Biochemist: The target is a putative NUDIX hydrolase from Nitrososphaeria: MKDKDHQLQPLNRVTAICNNSHNEILFLRIQEPEKRETLCLPGDLVRYGELIEETLRQSILRQTTLCVEPIDILGIYSNFDSLNGTHIIESVFVCIITNYPEKGLQLGSNQYVWMNREQIDENMTGINVFKIVKDYYSWRNQKSTYWNTKI

The starting binder is a nanobody, numbered sequentially along its chain: QVQLQESGGGLVQAGGSLRLSCAASGTTSSIFLAGWYRQAPGKEREFVATISRSGLTAYADSVKGRFTISRDNAKNTVYLQMNSLKPEDTAVYYCAVNLGGDDDGPGTYSYWGQGTQVTVSS

The two are predicted to dock like this:
């Protein structure tokens, strides 16, 4: 018997699509040990006892100085990596940026990049994030809520 | 040609209420995101409220609890109910929308109204 204190729980992440006035979306540059730099969407693990929207607002503000408001849910994504045993439930919101103008925010960070539709590809983001981005562009036309349980 | 018609502005005493309307015409596309913005003289335009097609709303902190955004999809119309008005709410209020299709993303509103003046006297 080896799965006693077994209260393995999925991690709960909240994630933002932040579209700017130039029709670009915001990515984080992530450098992990022994890996190439990748791009991911801004977000954070939901803090205990906090509304998921509040976790999103405060995390983005701290990370980027952007004030964002979720205006719709894109989808809920459940990803399980059987090799690593990592289970993440990810709630992805479409957000607007509420602090006009955006100029001063770009000067303060090299951790972030704005990318338009043509610049984004799977090699930069990995499969999971690329799927979310494709769903966002489809969402703009269809307004569909999405969920994904495998890659 | 898509046009936005704002109405409902005017002069009101502090503590009073106004209801702004923004009707979209010249399109068969539904509004998928609508918002209200305001600009006081000598200041930058600022966010007030937004509503998505699914009904999710967001508000600037300065108006939370006093303003309510709503929509009537059959009329392609967006409303802003403004209660407990203060002199600092004085501004030109603009409606902004995105329609369905291959329009710009949420932060790049495709259509803007001409604005309606709201003046709150003390």
């Amino acid at each position: 018997m080896k799965d006693k204190d077994h209260q393995l729980q999925p991690l709960n992440r909240v994630t933002a699509i932040c579209n700017n006035s130039h029709n670009e979306i915001l990515f984080l540059r992530i450098q992990e040990p022994e890996k190439r730099e990748t791009l991911c969407l801004p977000g954070d693990l939901v803090r205990y006892g906090e509304l998921i929207e509040e976790t999103l607002r405060q995390s983005i503000l701290r990370q980027t100085t952007l004030c964002v408001e979720p205006i719709d849910i894109l989808g809920i994504y459940s990803n399980f990596d059987s090799l690593n045993g990592t289970h993440i439930i990810e709630s992805v919101f479409v957000c607007i940026i509420t602090n006009y103008p955006e100029k001063g925010l770009q000067l303060g960070s090299n951790q972030y990049v704005w990318m338009n539709r043509e610049q984004i590809d799977e090699n930069m983001t990995g499969i999971n994030v690329f799927k979310i981005v494709k769903d966002y562009y489809s969402w703009r036309n269809q307004k569909s809520t999405y969920w994904n349980t495998k890659i | 040609q898509v046009q936005l018609q704002e109405s409902g502005g005017g002069l009101v005493q502090a503590g009073g209420s106004l209801r702004l309307s923004c009707a979209a015409s010249g399109t068969t596309s539904s509004i998928f995101l609508a918002g209200w913005y305001r600009q006081a003289p000598g200041k930058e335009r600022e966010f007030v409220a937004t509503i998505s097609r699914s009904g999710l709303t967001a508000y600037a902190d300065s108006v939370k609890g006093r303003f309510t955004i709503s929509r009537d999809n059959a009329k392609n119309t967006v409303y802003l109910q403004m209660n407990s008005l203060k002199p600092e709410d004085t501004a030109v209020y603009y409606c902004a929308v995105n329609l369905g299709g291959d329009d710009d993303g949420p932060g790049t509103y495709s259509y803007w109204g001409q604005g309606t003046q709201v003046t709150v006297s003390s």

How does it sit?

Structural biologist: Its CDR2 lies against target strand residues E69, I71 and I96, with S52 hydrogen bonding to the backbone of I71. From CDR1, F32 rests on the target's W139 and K143, while CDR3 reaches the target's S21, N23 and the helix carrying Y136, W139 and R140. All structures and binding outcomes here are computed, not measured.

Biochemist: The first trial combines S52->T, G101->S and D103->Y. Would they be worth keeping?

Structural biologist: No, predicted binding declines sharply. Originally, S52 bonds to target I71, D103 makes a backbone hydrogen bond to target R140, and G101 has no lasting contact. The variant cannot be placed reliably, so the cause is unclear and the starting design stays.

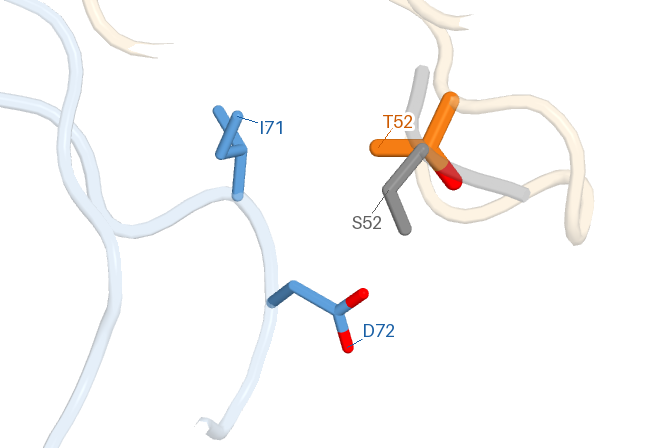
S52->T beside target I71 and D72, with the old side chain gray, the new one orange and target residues blue. Throughout, dashed lines are the polar contacts of just the one model drawn; only those that persist from model to model count as bonds in the text.

Biochemist: Before I order S54->D, D103->E and D104->S, do they hurt binding?

Structural biologist: Yes, predicted binding suffers badly. S54 starts without a stable contact, D103 bonds to target R140, and D104 grazes target N23 and R140. Again there is no trustworthy pose to explain the loss.

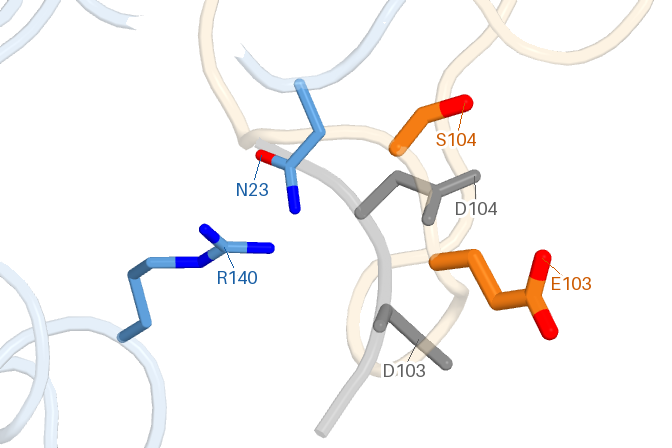
D104->S and D103->E with target N23 and R140.

Biochemist: Does F32->Y raise, lower or preserve binding?

Structural biologist: It raises predicted binding. Phenylalanine lies against target W139 and K143; tyrosine keeps the K143 contact and hydrogen bonds to target D72. The added hydroxyl probably suits a spot where a carboxylate borders a surface that accepts a ring. This becomes the best design so far.

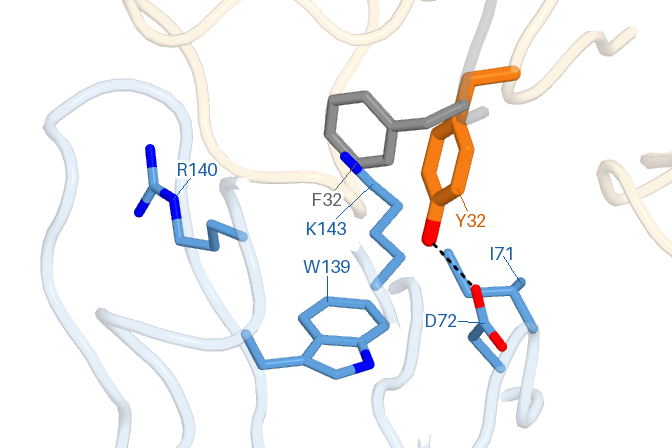
F32->Y among target I71, D72, W139, R140 and K143.

Biochemist: Good or bad for binding: A58->G?

Structural biologist: Good, by prediction, and it carries forward. Alanine presses on target E69, whereas glycine only brushes it and framework F47 now reaches that glutamate. Removing the methyl may let the surfaces settle together. The backbone of binder D104 also trades a bond to target R140 for one to N19.

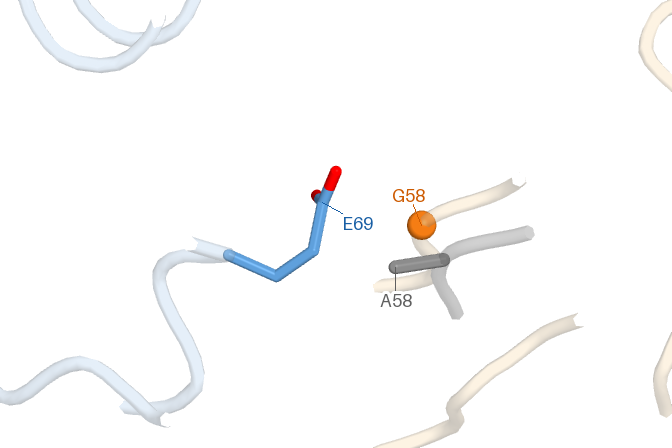
A58->G beside target E69.

Biochemist: Does the S54->N variant bind more tightly than the best design so far?

Structural biologist: No, modelled binding is essentially unchanged, so serine stays. Asparagine adds a hydrogen bond to target D72 where serine has no regular partner. That bond may only repay the cost of displacing water.

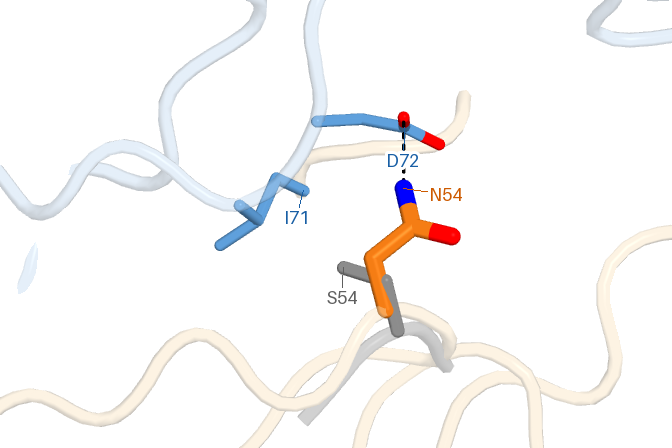
S54->N near target I71 and D72.

Biochemist: If S52->G, D102->S and Y109->R were adopted, would they earn their place?

Structural biologist: No, computed binding falls steeply. Glycine gives up the bond to target I71, serine loses a faint contact with target R140, and arginine lies on target H22 where tyrosine covered I96. The binder shifts, and Y32 loses its bond to target D72. Several anchors go together, so no single mutation takes the blame.

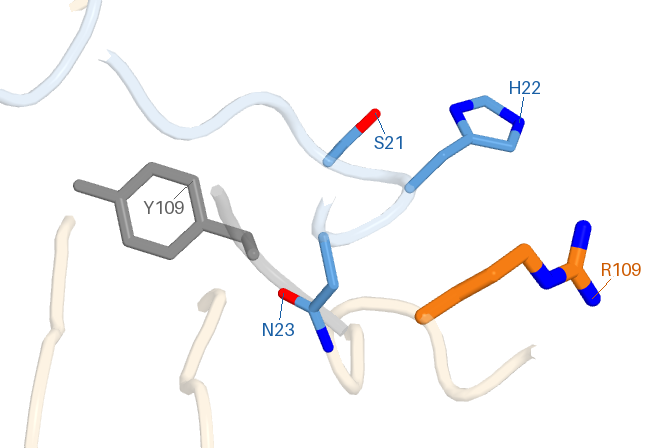
Y109->R with target S21, H22 and N23, the old binder superimposed on the new pose.

Biochemist: Would P106->L hurt binding?

Structural biologist: Yes, it is predicted to suffer. Proline nestles against target V94, Y136, W139 and R140. Leucine keeps the last two and reaches K143 but leaves V94 and Y136, and binder D104 loses its bond to target N19. Proline's rigid ring may help shape CDR3, and it stays.

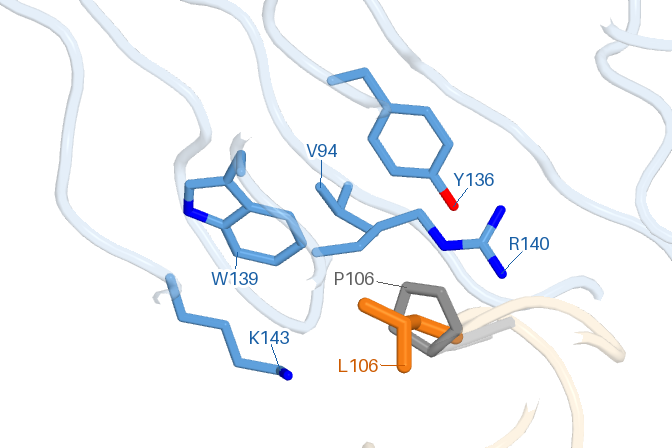
P106->L among target V94, Y136, W139, R140 and K143.

Biochemist: Do G107->I, T108->V and Y109->F together raise, lower or preserve binding?

Structural biologist: They raise it in the prediction. Glycine makes only glancing contacts, but isoleucine packs against target I71, W139 and R140, and its backbone bonds to N19. V108 stays on target S21 and F109 on I96. Elsewhere, framework Y37 gains a bond to the backbone of target T98, P106 leaves target V94, and R53 loses a salt bridge to target D72. Filling a largely hydrophobic patch plausibly helps, though the credit belongs to the set. All three join the best design so far.

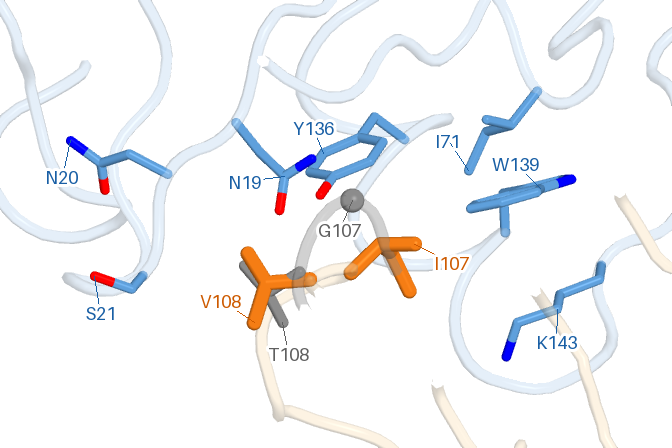
G107->I and T108->V with target N19, N20, S21, I71, Y136, W139 and K143.

Biochemist: Good or bad: G58->F, D103->N and P106->N?

Structural biologist: Very bad, as modelled. Phenylalanine presses on target R57 and E69, which glycine only skims, and N103 remains marginal. N106 contacts target N19, N20 and N23, where proline now sits on S21 and N23. Binder Y32 loses target W139, and T50 loses target E69. Crowding at 58 or a looser CDR3 could outweigh the new contacts.

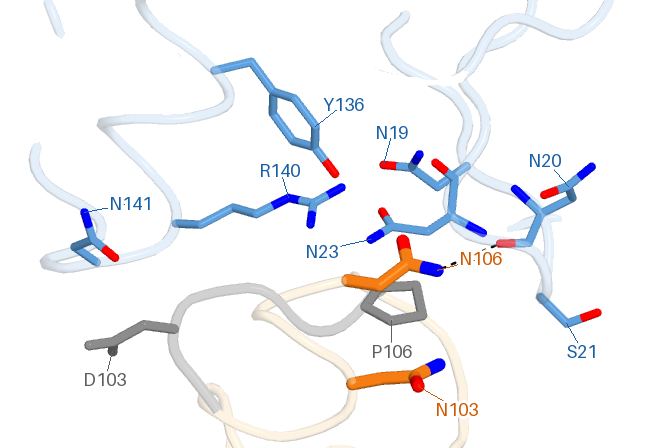
P106->N and D103->N with target N19, N20, S21, N23, Y136, R140 and N141.

Biochemist: Does S54->R bind more tightly?

Structural biologist: No, expected binding is about the same, and serine remains. Arginine turns a faint contact into a salt bridge with target D72 and a hydrogen bond to T145, while binder L56 loses target P70. As with asparagine, extra polar contacts here seem to offer little net gain.

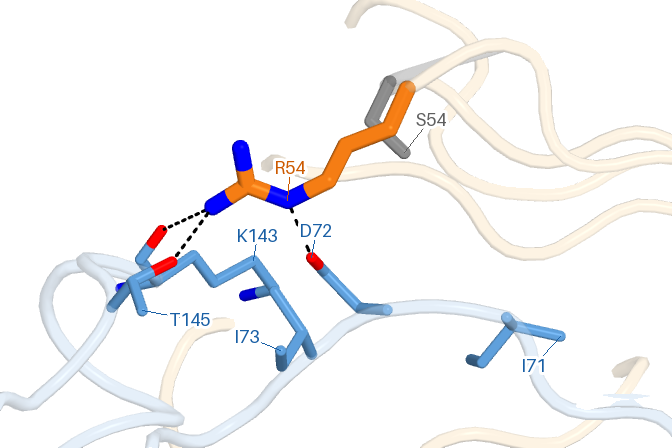
S54->R near target I71, D72, I73, K143 and T145.

Biochemist: Would P106->S, I107->Y and V108->L be worth keeping?

Structural biologist: No, predicted binding drops heavily. Serine abandons target S21 and N23. Tyrosine contacts target N19 but loses isoleucine's packing on I71, W139 and R140, while leucine stays on S21. The pose moves, and binder Y37 lets go of target T98 and Y100. The new loop probably fits this surface poorly, though the mutations cannot be separated.

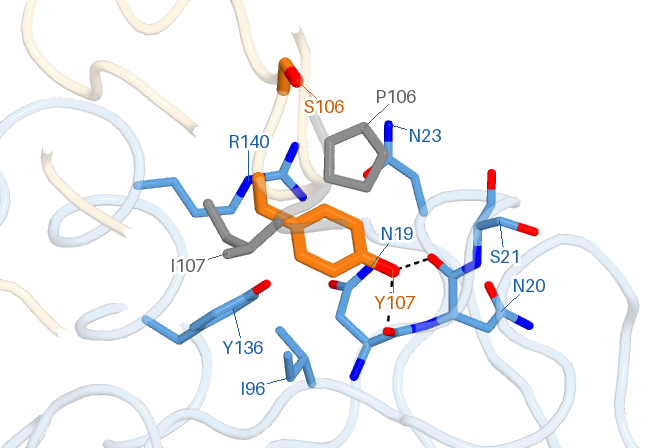
I107->Y and P106->S with target N19, N20, S21, N23, I96, Y136 and R140.

Biochemist: Before F109->N goes on the order sheet, does it hurt?

Structural biologist: Yes, severely, according to the prediction. Phenylalanine covers target I96, which asparagine hardly reaches, and binder Y37 loses its bond to target T98. A small polar amide is likely a poor partner for that hydrophobic side chain.

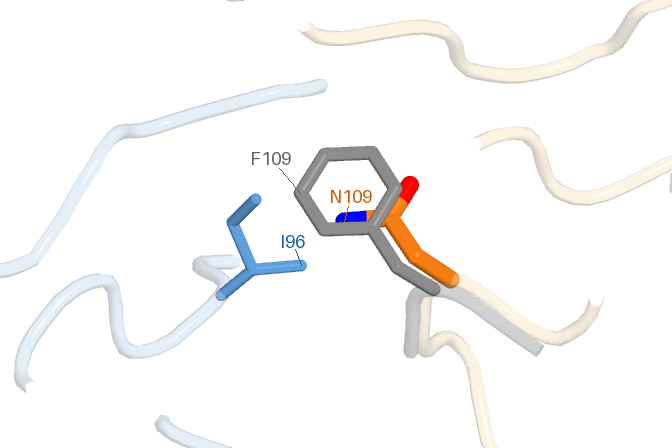
F109->N beside target I96.

Biochemist: Does G105->P raise, lower or preserve binding?

Structural biologist: It greatly lowers computed binding. Glycine's backbone bonds to target R140; proline loses that bond and leans on N23. Although P106 and I107 gain contacts, L33 loses target I96 and Y37 loses target T98 and Y100. Proline lacks a backbone NH and restricts torsion angles, so it may force a loop shape that unseats other parts of the binder.

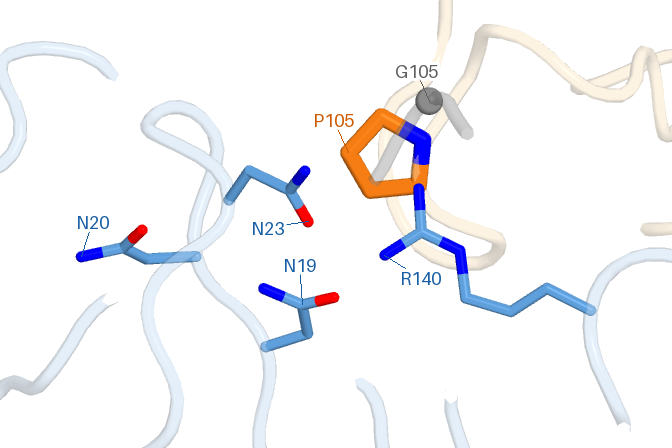
G105->P with target N19, N20, N23 and R140.

Biochemist: Good or bad: L33->I, G58->R and D103->E?

Structural biologist: Predicted to be very bad. I33 keeps leucine's contacts with target I71 and I96, and E103 moves from the edge of target R140 onto N141. Unlike glycine, R58 forms a salt bridge with target E69, but it also approaches the like-charged target R57. Binder F47 and T50 lose E69, and S52 loses its bond to target I71. Bulk and repulsion at 58 are plausible causes, but are not isolated.

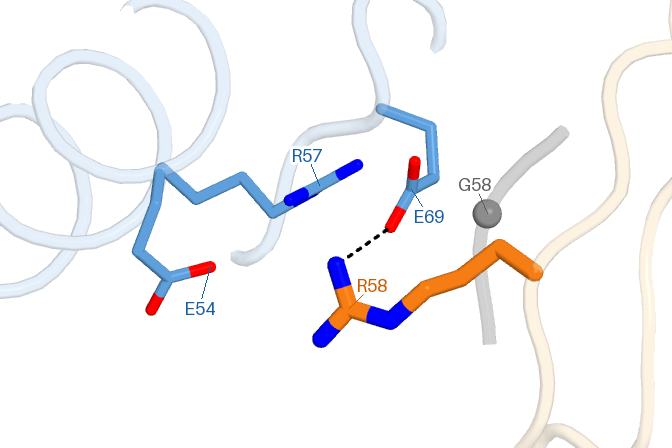
G58->R with target E54, R57 and E69.

Biochemist: Does L56->M bind more tightly than the best design so far?

Structural biologist: No, predicted binding hardly moves, so leucine stays. Both cover target P70, I71 and F93. Methionine adds D72, and binder S54 gains a bond to the I71 backbone. Either hydrophobic chain appears to serve this patch.

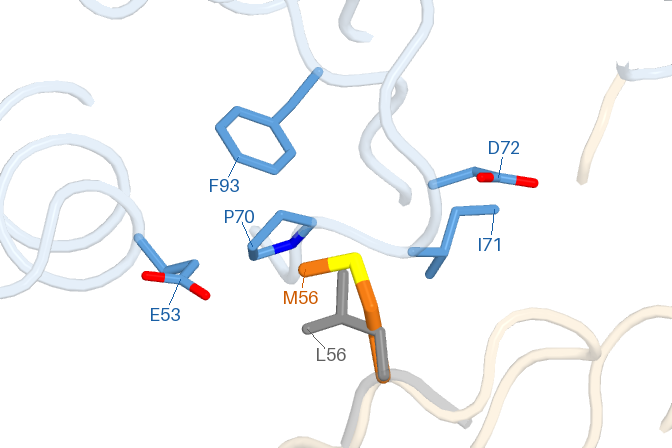
L56->M among target E53, P70, I71, D72 and F93.

Biochemist: If F109->W were adopted, would it be worth keeping?

Structural biologist: Not especially; modelled binding barely changes, and phenylalanine stays. Tryptophan also covers target I96, though binder I107 loses its hold on target N19 and R140. Set beside asparagine, this suggests that a broad nonpolar face matters here, with no reward for a larger ring.

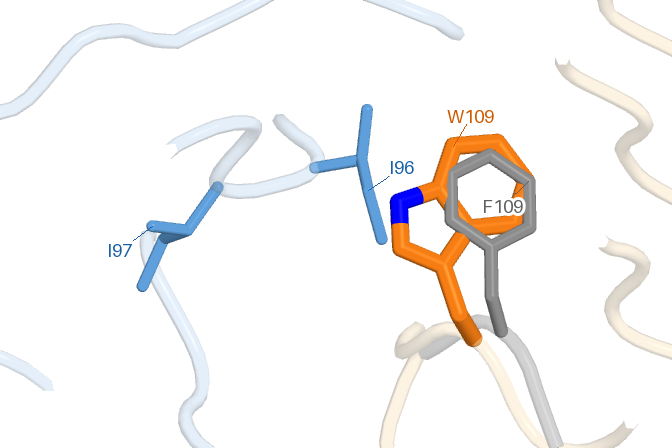
F109->W beside target I96 and I97.

Biochemist: Does V108->F hurt binding?

Structural biologist: No, it is predicted to be essentially neutral, and valine stays. Phenylalanine extends from target S21 to N20, I96 and I97. However, binder Y32, Y37 and D104 lose contacts with target W139, T98 and R140 respectively, so gains and losses may cancel.

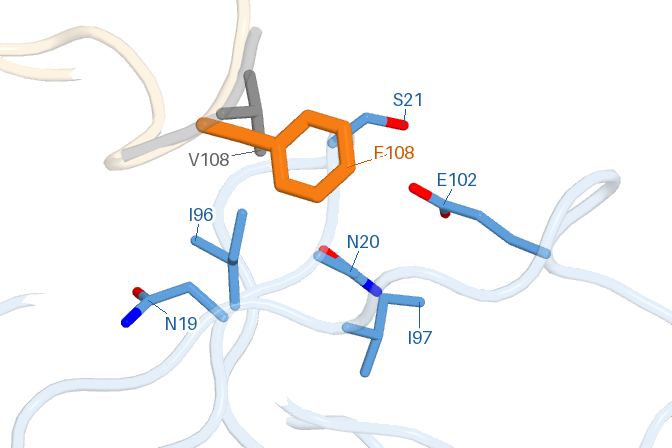
V108->F with target N19, N20, S21, I96, I97 and E102.

Biochemist: Do D103->Q, D104->Y and P106->Y raise, lower or preserve binding?

Structural biologist: They lower predicted binding substantially. Q103 loses a slight contact with target R140, and Y104 forfeits backbone bonds to target N23 and R140. Y106 retains proline's partners, target S21 and N23, but I107 loses its bond to target N19 and the framework withdraws from target Y100. Together the mutations probably distort the loop.

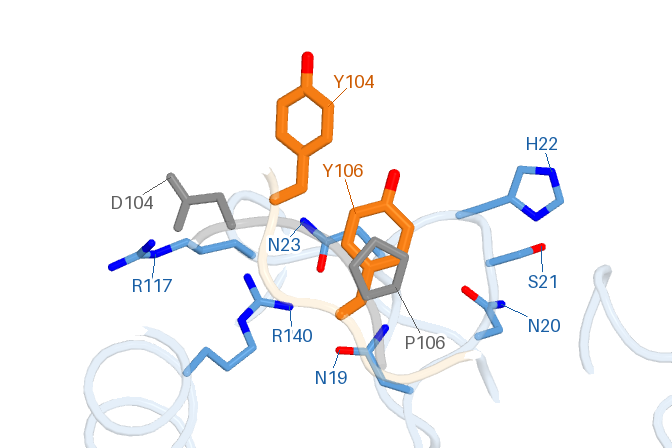
P106->Y and D104->Y with target N19, N20, S21, H22, N23, R117 and R140.

Biochemist: Which design comes out best overall?

Structural biologist: The one carrying F32->Y, A58->G, G107->I, T108->V and Y109->F. It has a confidently modelled interface and is predicted to bind far better than the start: QVQLQESGGGLVQAGGSLRLSCAASGTTSSIYLAGWYRQAPGKEREFVATISRSGLTGYADSVKGRFTISRDNAKNTVYLQMNSLKPEDTAVYYCAVNLGGDDDGPIVFSYWGQGTQVTVSS

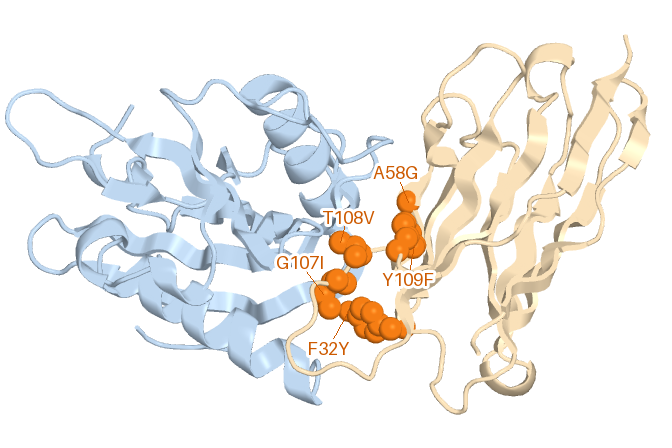
The whole final complex, with the target pale blue, the binder pale orange and side chains that differ from the start as orange spheres.

Biochemist: So what does this target want from a binder?

Structural biologist: The predictions favor hydrophobic cover for its strands, secured by hydrogen bonds. That means tyrosine at binder position 32 to reach target D72, leucine or methionine at 56 over target P70, I71 and F93, and phenylalanine or tryptophan at 109 on target I96. The best design also sets I107 against target I71 and W139, and bonds S52 to the I71 backbone. Its framework contributes too, with F47 on target E69 and T98, and Y37, R45 and W112 around target Y100.

They also favor glycine at binder position 58 and keeping D104, G105 and P106, a turn whose backbone bonds to target N23 and R140. Position 108 accepts valine or phenylalanine, and extra polar contacts from 54 bring no clear benefit. The things to avoid are a small polar residue at 109, proline at 105, replacing P106 and, less certainly, bulk at 58 or changes to S52 and D103, which appear only in combinations.